# Designing a Minibinder Against an AAA-ATPase

The target is an AAA-ATPase, shown here as a sequence that may be only one domain of the protein. The binder is a minibinder, a small designed protein.

Target sequence: MTNLPKAYNELVSLLLTEDDRVKFEWAIGAVFNGGPPNIVIIHGGAGSGKSTLLNIVRKVLMAPTRVNYAPRVVFQHDGYFETDQDTYVFAANNNPDNGFEPGAIHIFTTGDRVPVNKHYVLMEQINSEIAPVAEHCIDVYRNNDFQENNR

Starting binder sequence: SKEFPVNIKLEIFLLEDIIKEIEEKIKEAKEEGDDGGVKLLEEMLEKVKDALEALREYDKNSGGEDGEVAISAIVVAKINQVINDYLDKVPFD

Folding the sequences together gives this model.
Amino acid sequence: MTNLPKAYNELVSLLLTEDDRVKFEWAIGAVFNGGPPNIVIIHGGAGSGKSTLLNIVRKVLMAPTRVNYAPRVVFQHDGYFETDQDTYVFAANNNPDNGFEPGAIHIFTTGDRVPVNKHYVLMEQINSEIAPVAEHCIDVYRNNDFQENNR
Amino acid sequence: SKEFPVNIKLEIFLLEDIIKEIEEKIKEAKEEGDDGGVKLLEEMLEKVKDALEALREYDKNSGGEDGEVAISAIVVAKINQVINDYLDKVPFD
Repeated sequence: MTNLPKAYNELVSLLLTEDDRVKFEWAIGAVFNGGPPNIVIIHGGAGSGKSTLLNIVRKVLMAPTRVNYAPRVVFQHDGYFETDQDTYVFAANNNPDNGFEPGAIHIFTTGDRVPVNKHYVLMEQINSEIAPVAEHCIDVYRNNDFQENNR
Repeated sequence: SKEFPVNIKLEIFLLEDIIKEIEEKIKEAKEEGDDGGVKLLEEMLEKVKDALEALREYDKNSGGEDGEVAISAIVVAKINQVINDYLDKVPFD
């Protein structure tokens, strides 16, 4: 991943495998591009960084990009709950017995924990990196090679 | 002065969702007797509500259409600081 911002790259690499990072970035790109899929479920135990990843999505979606429509986006912290077809859903799920949803992107945290002080520093540094992250996610979605990794 | 294009409707949706989330956390903190957490969350809530009100004024003054609205860089920076103070400090799981 050349040209990715340092703090974003470091934090996301701690929380996700390379394959699931591609899914994560592709999912954000779907919102910016107005395309499917609209359901993203991030799986992991308590303290595994699910909420950190959801908050990164929120930061990236506020980037000053030239999206010319108003997507509806909701964030669900206690598992996936069905919404309408026009709403993008980012859900955090900590129940290992739940999780299958047809047509959703399923992302699994590594289970590695990030120390609290490191987490805070990286999240703050990401605030100055949002625009290039958003552009990267838009490009990831537009590259058809990544749709096969959705499985 | 500099202005940035902002997808104003998307930002409003995101802030409305964050407000709902903070209100839920305040309810939880009250049930647990965490008076310090309640005070912190209420301060964050008021700041996010002020940011949302500012965005709604820009949306109203721009005619309420979907799309990007030019907002001064100073206002964008203040809004982003408020939101990021919340997103950086409140862990969820």

Structures and binding outcomes alike were computed, not measured, so read every claim about binding here as a model's prediction rather than a laboratory result.

The site on the target is mixed. Its center is nonpolar, with Leu61, Met62, Val73 and Phe75. Beside that lie the positive residues Arg58 and Lys59, and a long loop from Ala63 to Arg72 offers backbone groups as well as side chains. Another loop, around Gly47, leads into a helix that begins near Lys50.

The starting binder met this surface with helix 1 over the nonpolar center, strands 1 and 2 along the long loop, and helix 3 near Lys59 and Asn127. Its C-terminal tail reached Gly47 and Lys50. Each mutant below was built on the parent, meaning the best design up to that point.

## 1. Ala54Thr and Gly67Ala

As for Ala54Thr with Gly67Ala, the binder was predicted to end up binding better, and the mutant became the new parent. Residue 67 sits in a binder loop. Gly67 had no steady contact with the target, whereas Ala67 packed against the target's Tyr69 and Ala70. Position 54, in helix 2, touched nothing before or after. The extra methyl group of alanine probably helped by adding a little nonpolar surface, though the mutations were not tested apart.

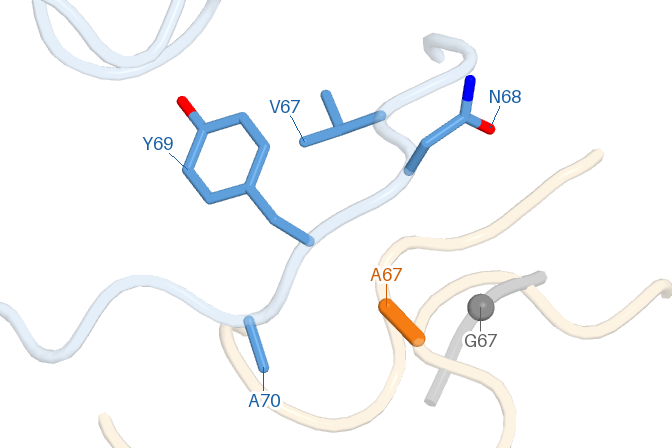
Close-up of Gly67Ala near target residues Val67, Asn68, Tyr69 and Ala70, with the old side chain in gray, the new one in orange and the target in blue. Throughout, dashed lines are the polar contacts of just the one model drawn; the text goes by what most predictions agree on, which may be fewer bonds.

## 2. Asn7Gly, Glu11Val, Ile83Gln and Asn84His

With Asn7Gly, Glu11Val, Ile83Gln and Asn84His, predicted binding came out weaker than for the parent, which was kept. In strand 1, Asn7 had hydrogen-bonded to the backbone of the target's Tyr69; Gly7 lost that bond. In helix 3, His84 lost Asn84's hydrogen bonds to Lys59 and Asn127. Gln83 exchanged packing on Met62 for contacts with Lys59, while Val11 in helix 1 still packed on Met62. The lost polar contacts may have outweighed the new ones, since glycine has no side chain to bond with, but the mutations came as a set.

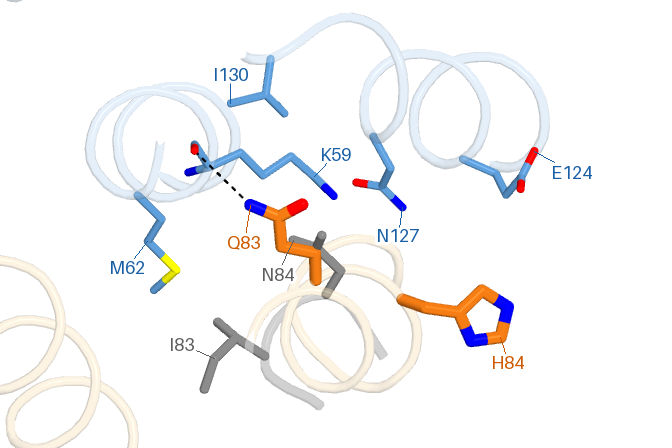
Close-up of Ile83Gln and Asn84His near target residues Lys59, Met62, Glu124, Asn127 and Ile130.

## 3. Lys9Asn, Glu21Gln, Leu87Phe and Lys89Ile

The complex between the target and the Lys9Asn, Glu21Gln, Leu87Phe and Lys89Ile mutant was predicted to bind far less tightly than the parent, which stayed in place. In the parent, Lys9 packed on the target's Ala70, Glu21 paired with Arg58 and hydrogen-bonded to His77, and Leu87 sat against Asn55, Arg58 and Lys59. Lys89 only grazed Tyr120. The model gave no trustworthy arrangement for the mutant, so its new contacts can't be read. Phenylalanine is bulkier than leucine and may have fitted poorly at position 87, but that is only one candidate among the mutations.

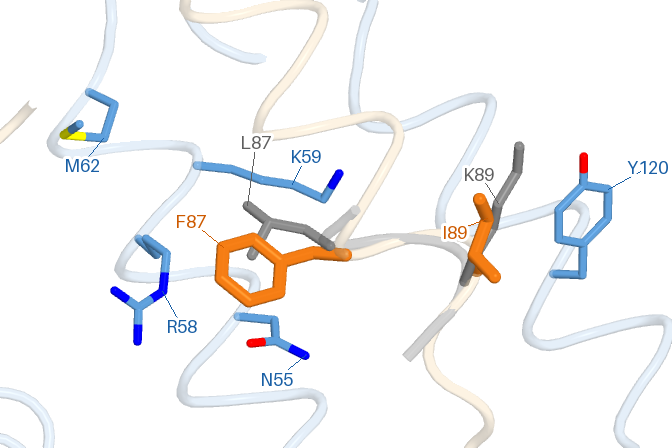
Close-up of Leu87Phe and Lys89Ile near target residues Asn55, Arg58, Lys59, Met62 and Tyr120.

## 4. Asn7His and Glu68Asp

Per the model, binding after Asn7His and Glu68Asp moved downward relative to the parent, and neither mutation was kept. Locally, little seemed wrong. His7 hydrogen-bonded to the backbone of the target's Val67 and Tyr69, and Asp68, in strand 2, kept Glu68's salt bridge with Arg66. The losses were in helix 1, where Leu10 no longer packed on Val73 and Ile18 came away from Arg58. Phe13 exchanged Pro71 for Val73. The contacts at the mutated positions don't explain the drop.

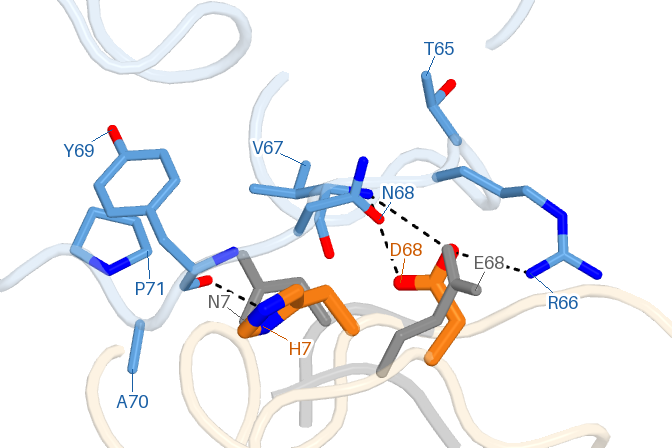
Close-up of Asn7His and Glu68Asp near target residues Thr65, Arg66, Val67, Asn68, Tyr69, Ala70 and Pro71.

## 5. Asn80Phe and Phe92His

The Asn80Phe and Phe92His mutant, set against the parent, was predicted to be a far weaker binder of the target, and the parent carried on. Yet both new residues gained contacts. In helix 3, Phe80 packed on the target's Met62 and Pro64, where Asn80 had only brushed Met62. In the C-terminal loop, His92 hydrogen-bonded to Asn55 and His119, where Phe92 had made just a light contact with Thr52. Glu21 lost its packing on His77, but that seems too small a change to account for so large a drop. The contacts leave this result unexplained.

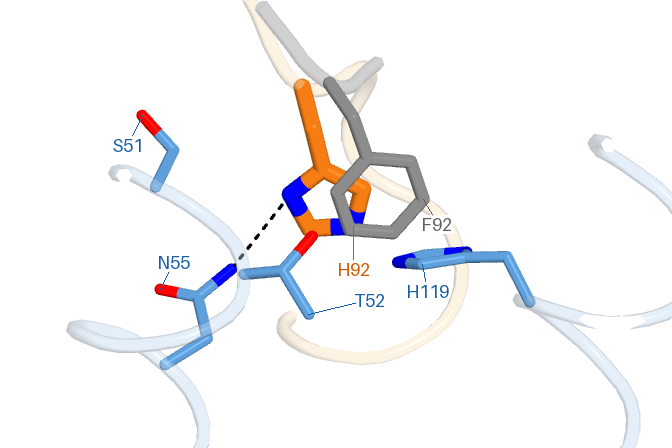
Close-up of Phe92His near target residues Ser51, Thr52, Asn55 and His119.

## 6. Asn7His, Leu10Gly, Glu68Ile and Lys89Arg

Benchmarked against the parent, the Asn7His, Leu10Gly, Glu68Ile and Lys89Arg mutant ranked lower for predicted binding, and the parent was retained. Leu10, in helix 1, had packed on the target's Pro71 and Val73; Gly10 made only faint contact there. Ile68 lost the salt bridge with Arg66. His7 still hydrogen-bonded to the backbone of Tyr69, and Arg89 had no steady contact. Lys9, Phe13 and Leu14 each lost some packing too. Removing leucine's nonpolar side chain is a likely contributor, though the other mutations may share the blame.

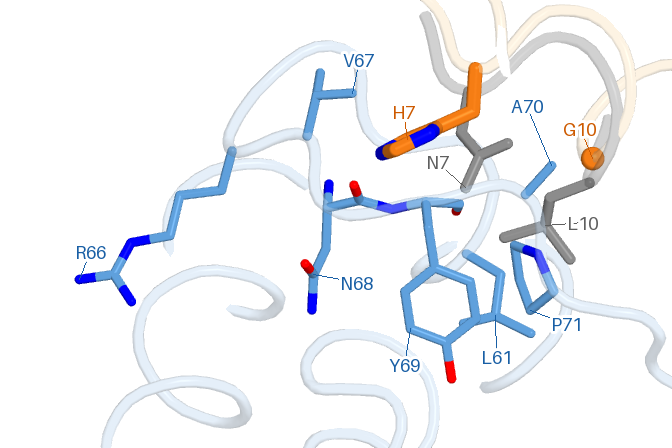
Close-up of Asn7His and Leu10Gly near target residues Leu61, Arg66, Val67, Asn68, Tyr69, Ala70 and Pro71.

## 7. Leu14Arg and Glu21Ala

As for Leu14Arg with Glu21Ala, the binder was predicted to end up binding far worse, so the parent was unchanged. Leu14, in helix 1, had packed on the target's Leu61 and Phe75, in the nonpolar center of the site. Glu21, further along the helix, had paired with Arg58 and hydrogen-bonded to His77. No reliable pose emerged for the mutant. A plausible reason is that Arg14 placed a positive charge where the target offers mostly nonpolar surface, but Glu21Ala was not separated from it.

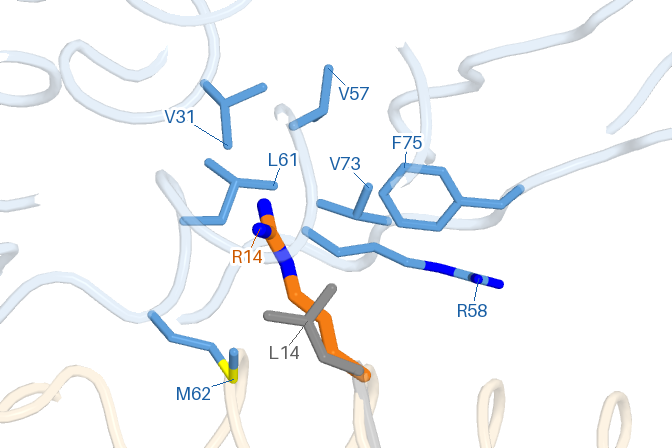
Close-up of Leu14Arg, with the mutant laid onto the earlier design's pose, near target residues Val31, Val57, Arg58, Leu61, Met62, Val73 and Phe75.

## 8. Ile18Leu and Glu21Tyr

With Ile18Leu and Glu21Tyr, predicted binding came out far weaker than for the parent, which remained the base. Both positions are in helix 1. Leu18 kept only a light touch on the target's Arg58, where Ile18 had packed. Tyr21 still packed on His77 but lost Glu21's salt bridge with Arg58 and its hydrogen bond to His77. Leu14, meanwhile, gained packing on Val73. The lost charge pair is the most visible change, but the contacts alone don't account for the size of the drop.

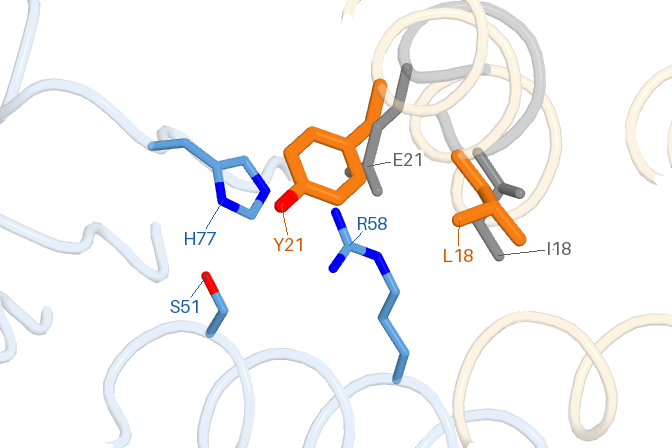
Close-up of Glu21Tyr and Ile18Leu near target residues Ser51, Arg58 and His77.

## 9. Glu11Leu, Phe13Tyr, Val76Leu and Pro91Asp

The complex between the target and the Glu11Leu, Phe13Tyr, Val76Leu and Pro91Asp mutant was predicted to bind more tightly than the parent, and it became the new parent. In helix 1, Leu11 packed on the target's Met62 as Glu11 had, and Tyr13 kept Phe13's packing on Pro71 and Arg72. Leu76 lightly touched Pro64, and Asp91 did the same at Ser51. Elsewhere, Pro5 formed a backbone-to-backbone hydrogen bond with Thr65, Val6 packed on Pro64, and Ile18 lost its packing on Arg58. Leucine probably suits nonpolar Met62 better than charged glutamate does, but the gain belongs to the whole set.

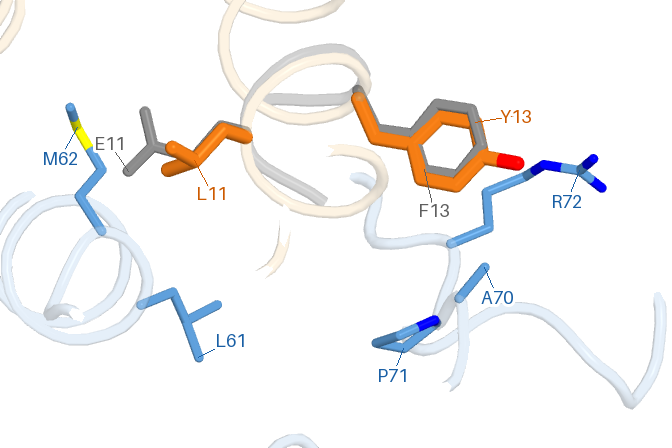
Close-up of Phe13Tyr and Glu11Leu near target residues Leu61, Met62, Ala70, Pro71 and Arg72.

## 10. Asn7Gln, Leu10Ala, Leu87Phe and Phe92His

Per the model, binding after Asn7Gln, Leu10Ala, Leu87Phe and Phe92His moved sharply downward relative to the parent, which was kept. Before the change, Asn7 held the backbone of the target's Tyr69, Leu10 packed on Leu61 and Val73, Leu87 sat against Asn55, Arg58 and Lys59, and Phe92 packed on Val116 and His119. The mutant had no dependable pose, so those contacts can't be followed. Leu87Phe also appeared in the third mutant, which failed in the same way. That fits the idea that the bulkier ring is unwelcome, without proving it.

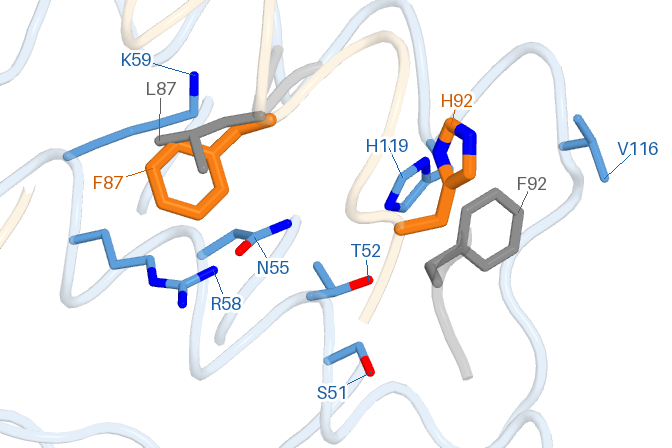
Close-up of Phe92His and Leu87Phe, with the mutant laid onto the earlier design's pose, near target residues Ser51, Thr52, Asn55, Arg58, Lys59, Val116 and His119.

## 11. Pro5Ile, Ile74Ala, Phe92Met and Asp93Asn

The Pro5Ile, Ile74Ala, Phe92Met and Asp93Asn mutant, set against the parent, was predicted to be a roughly equivalent binder of the target, so the parent stayed. In the tail, Asp93 had paired with the target's Lys50 and hydrogen-bonded to the backbone of Gly47, Lys50 and Ser51; Asn93 made no steady contact. Ile5 lost the backbone bond to Thr65 but still packed on Arg66. Met92 held on to Val116, and residue 74 faced no target residue. Leu14 gained packing on Met62. The tail's charge pair may therefore matter little, or its loss may have been offset elsewhere.

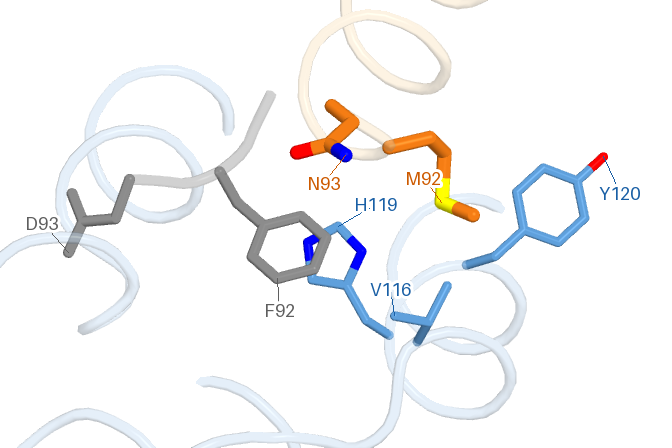
Close-up of Asp93Asn and Phe92Met, with the old binder laid onto the new pose, near target residues Val116, His119 and Tyr120.

## 12. Asp88His and Asp93Glu

Benchmarked against the parent, the Asp88His and Asp93Glu mutant ranked lower for predicted binding, and the parent was kept. Asp88, in helix 3, had formed a salt bridge with the target's Lys59 and a hydrogen bond to Asn127. His88 packed on Tyr120 instead. Glu93 packed on Ser51 but lost the tail's contacts with Gly47 and Lys50. Leu87's backbone bond to Asn55 vanished, while Leu10 gained packing on Val31. Histidine lacks aspartate's negative charge, which probably made it a poor partner for Lys59.

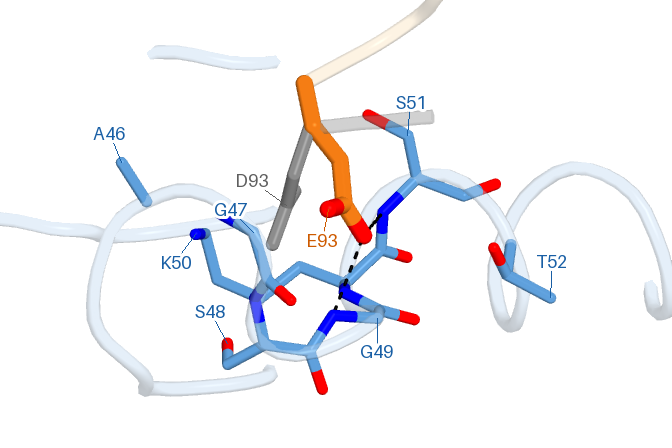
Close-up of Asp93Glu near target residues Ala46, Gly47, Ser48, Gly49, Lys50, Ser51 and Thr52.

## 13. Asn80Gln and Ile83Ala

As for Asn80Gln with Ile83Ala, the binder was predicted to end up binding better, and both mutations were carried forward in a new parent. In helix 3, Asn80 had only skimmed the target's Met62, whereas Gln80 packed on it and hydrogen-bonded to its backbone. Ala83 still packed on Met62 despite being smaller than isoleucine. Leu14 also gained packing on Met62, and Leu76 on Pro64, while Leu87 lost Lys59. Glutamine's longer side chain probably helped it reach the target, though Ile83Ala may have contributed.

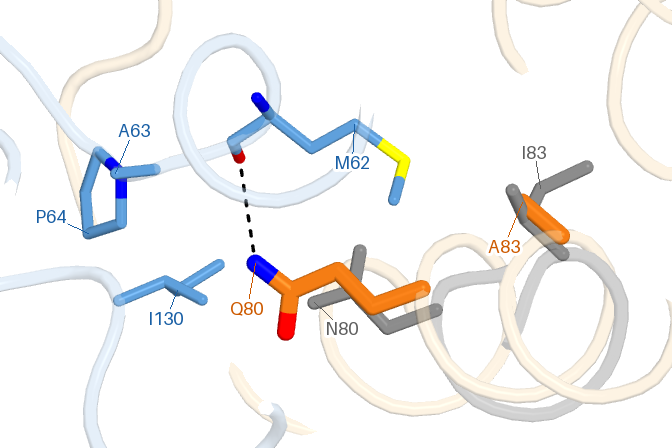
Close-up of Asn80Gln and Ile83Ala near target residues Met62, Ala63, Pro64 and Ile130.

## 14. Leu87His and Phe92Trp

With Leu87His and Phe92Trp, predicted binding came out weaker than for the parent, which was left as it was. His87 kept Leu87's backbone hydrogen bond to the target's Asn55 and its packing on Asn55 and Arg58. Trp92 packed on His119 and Tyr120, where Phe92 had barely met Ser51. Farther away, Asp17 lost packing on Phe75, and Ala67 lost Tyr69. The contacts at the mutated positions give no clear reason for the decline.

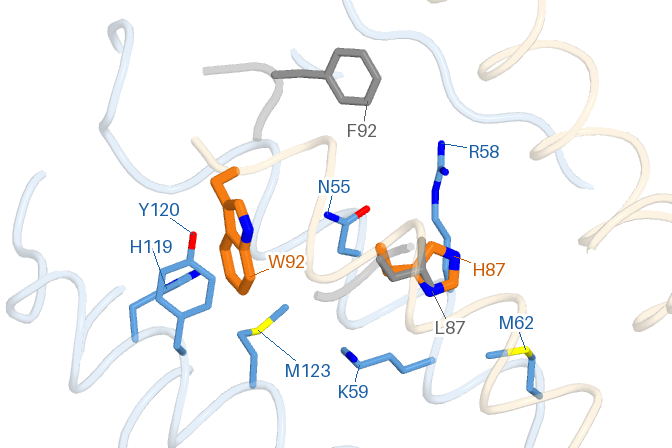
Close-up of Leu87His and Phe92Trp near target residues Asn55, Arg58, Lys59, Met62, His119, Tyr120 and Met123.

## 15. Leu14Ile and Glu21Arg

The complex between the target and the Leu14Ile and Glu21Arg mutant was predicted to bind about as tightly as the parent, which was retained. Ile14 packed on the same target residues as Leu14: Arg58, Leu61, Met62 and Phe75. That is reasonable for two nonpolar side chains of equal size. Arg21 was stranger. It gave up the salt bridge with Arg58 and set a like charge near it, though it still packed on His77. The contacts don't show why this carried no visible penalty.

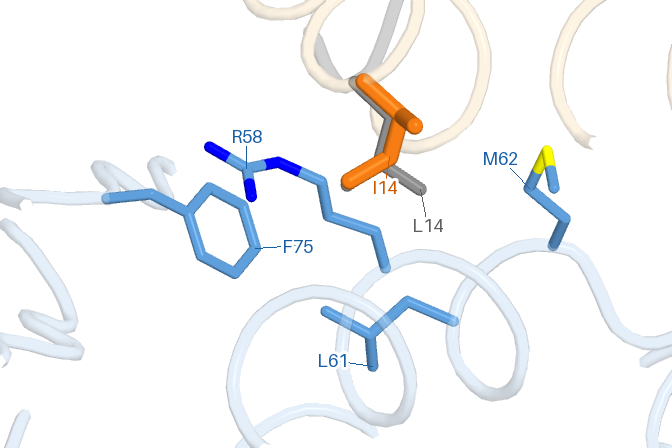
Close-up of Leu14Ile near target residues Arg58, Leu61, Met62 and Phe75.

## 16. Asp66Gln and Asp93Glu

Per the model, binding after Asp66Gln and Asp93Glu moved neither clearly up nor clearly down relative to the parent, so no change was adopted. Gln66, in a loop, grazed the target's Asn68 just as Asp66 had. Glu93 lost the tail's packing on Gly47 and its salt bridge with Lys50, while Leu87 gained packing on Lys59. Here too, the tail's charged contact seemed dispensable, or its loss was balanced elsewhere.

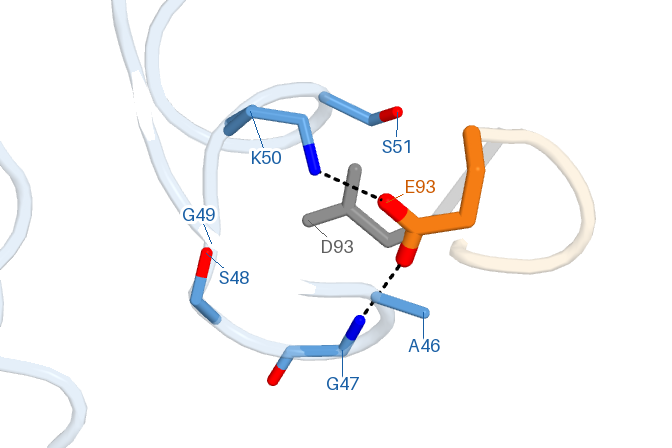
Close-up of Asp93Glu near target residues Ala46, Gly47, Ser48, Gly49, Lys50 and Ser51.

## 17. Asn84Leu and Asp93Asn

The Asn84Leu and Asp93Asn mutant, set against the parent, was predicted to be a weaker binder of the target, and the parent held its place. Asn84, in helix 3, had hydrogen-bonded to Lys59 and Asn127. Leu84 packed on both, and on Met62, but a leucine side chain can't form hydrogen bonds. Asn93 lost the contacts with Gly47 and Lys50, and Leu87 its backbone bond to Asn55. Asp93Asn had already appeared in a mutant that roughly matched its parent, so suspicion falls more on position 84, without settling the matter.

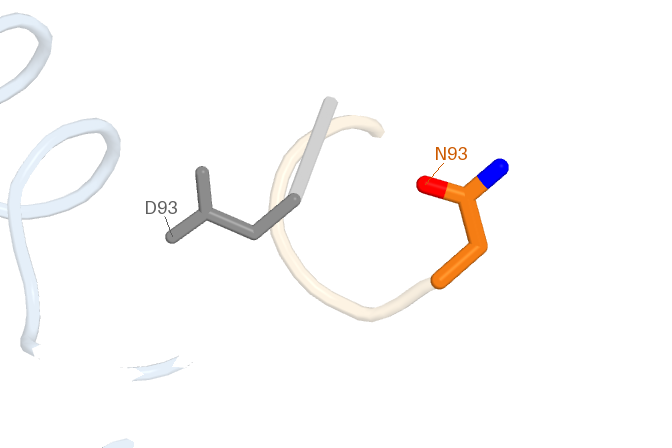
Close-up of Asp93Asn, with the old binder laid onto the new pose and no target residue close enough to be drawn.

## 18. Ala67Ser and Val90Ala

Benchmarked against the parent, the Ala67Ser and Val90Ala mutant ranked about equally for predicted binding, and the parent was kept. Ser67 hydrogen-bonded to the backbone of the target's Tyr69 and Ala70, replacing Ala67's backbone bond to Asn68 and some of its packing. Ala90's backbone bonded to Asn55. Leu87 and Lys89 gained packing on Lys59 and Tyr120, while Leu14 lost Met62. Gains and losses may simply have balanced, with serine nearly as small as alanine.

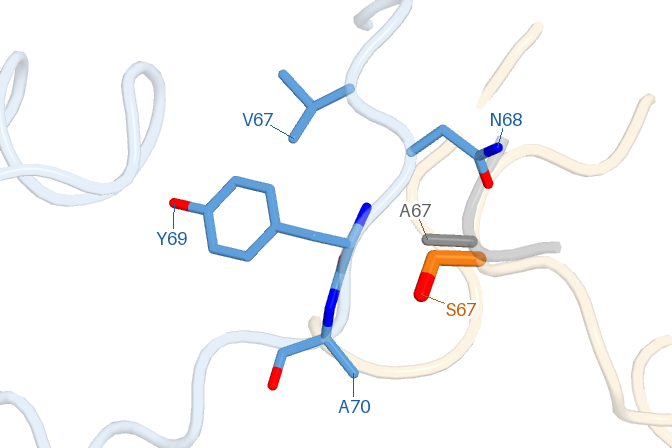
Close-up of Ala67Ser near target residues Val67, Asn68, Tyr69 and Ala70.

## The best design

The best design was the mutant that added Asn80Gln and Ile83Ala. It also carried Ala54Thr, Gly67Ala, Glu11Leu, Phe13Tyr, Val76Leu and Pro91Asp, and was predicted to bind far better than the starting design.

Final binder sequence: SKEFPVNIKLLIYLLEDIIKEIEEKIKEAKEEGDDGGVKLLEEMLEKVKDALETLREYDKNSGGEDAEVAISAIVLAKIQQVANDYLDKVDFD

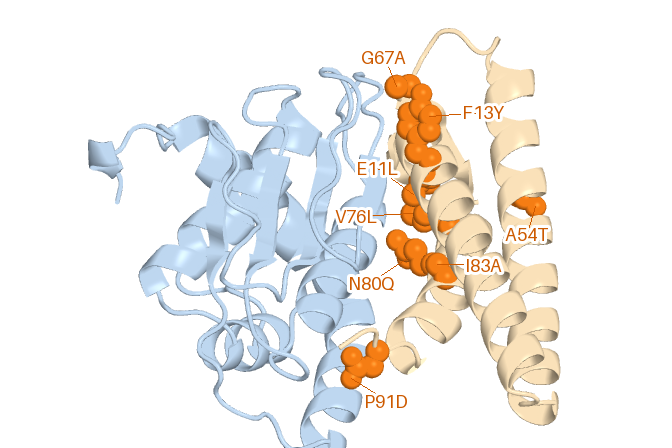
The whole final complex, with the target in pale blue, the binder in pale orange and the side chains that differ from the start as orange spheres.

## What this target wants from a binder

The predictions favor a nonpolar face on helix 1. Leu10, Leu11 and Leu14 cover the target's Leu61, Met62, Val73 and Phe75, while Tyr13 lies on Pro71 and Arg72. Isoleucine seemed acceptable at 14. Arginine there, or glycine or alanine at 10, appeared only in mutants that lost ground.

Helix 3 needs a more polar mix. Gln80 suits Met62's backbone, Asn84 serves Lys59 and Asn127, and Asp88 offers Lys59 a negative charge. Leucine looks best at 87; phenylalanine and histidine there both came with weaker predicted binding, always alongside other mutations.

Along the long loop, Asn7 is worth keeping for its hydrogen bonds to the target's backbone, since every replacement tried came in a weaker mutant. A small residue, alanine or serine, fits at 67. An acidic residue at 68 can pair with Arg66, although Glu68Asp was part of a losing pair.

Other positions are less clear. Asp93 can pair with Lys50, yet losing that contact often cost nothing visible. Glu21 pairs with Arg58, but its replacements ranged from harmful to neutral. Phe92 never settled into a steady contact, and no replacement there improved the prediction.

The main things to avoid are charge in the nonpolar center, extra bulk at 87 and the loss of polar groups facing Lys59 and Asn127. New contacts alone are no guarantee: several mutants gained them and were still predicted to bind less well.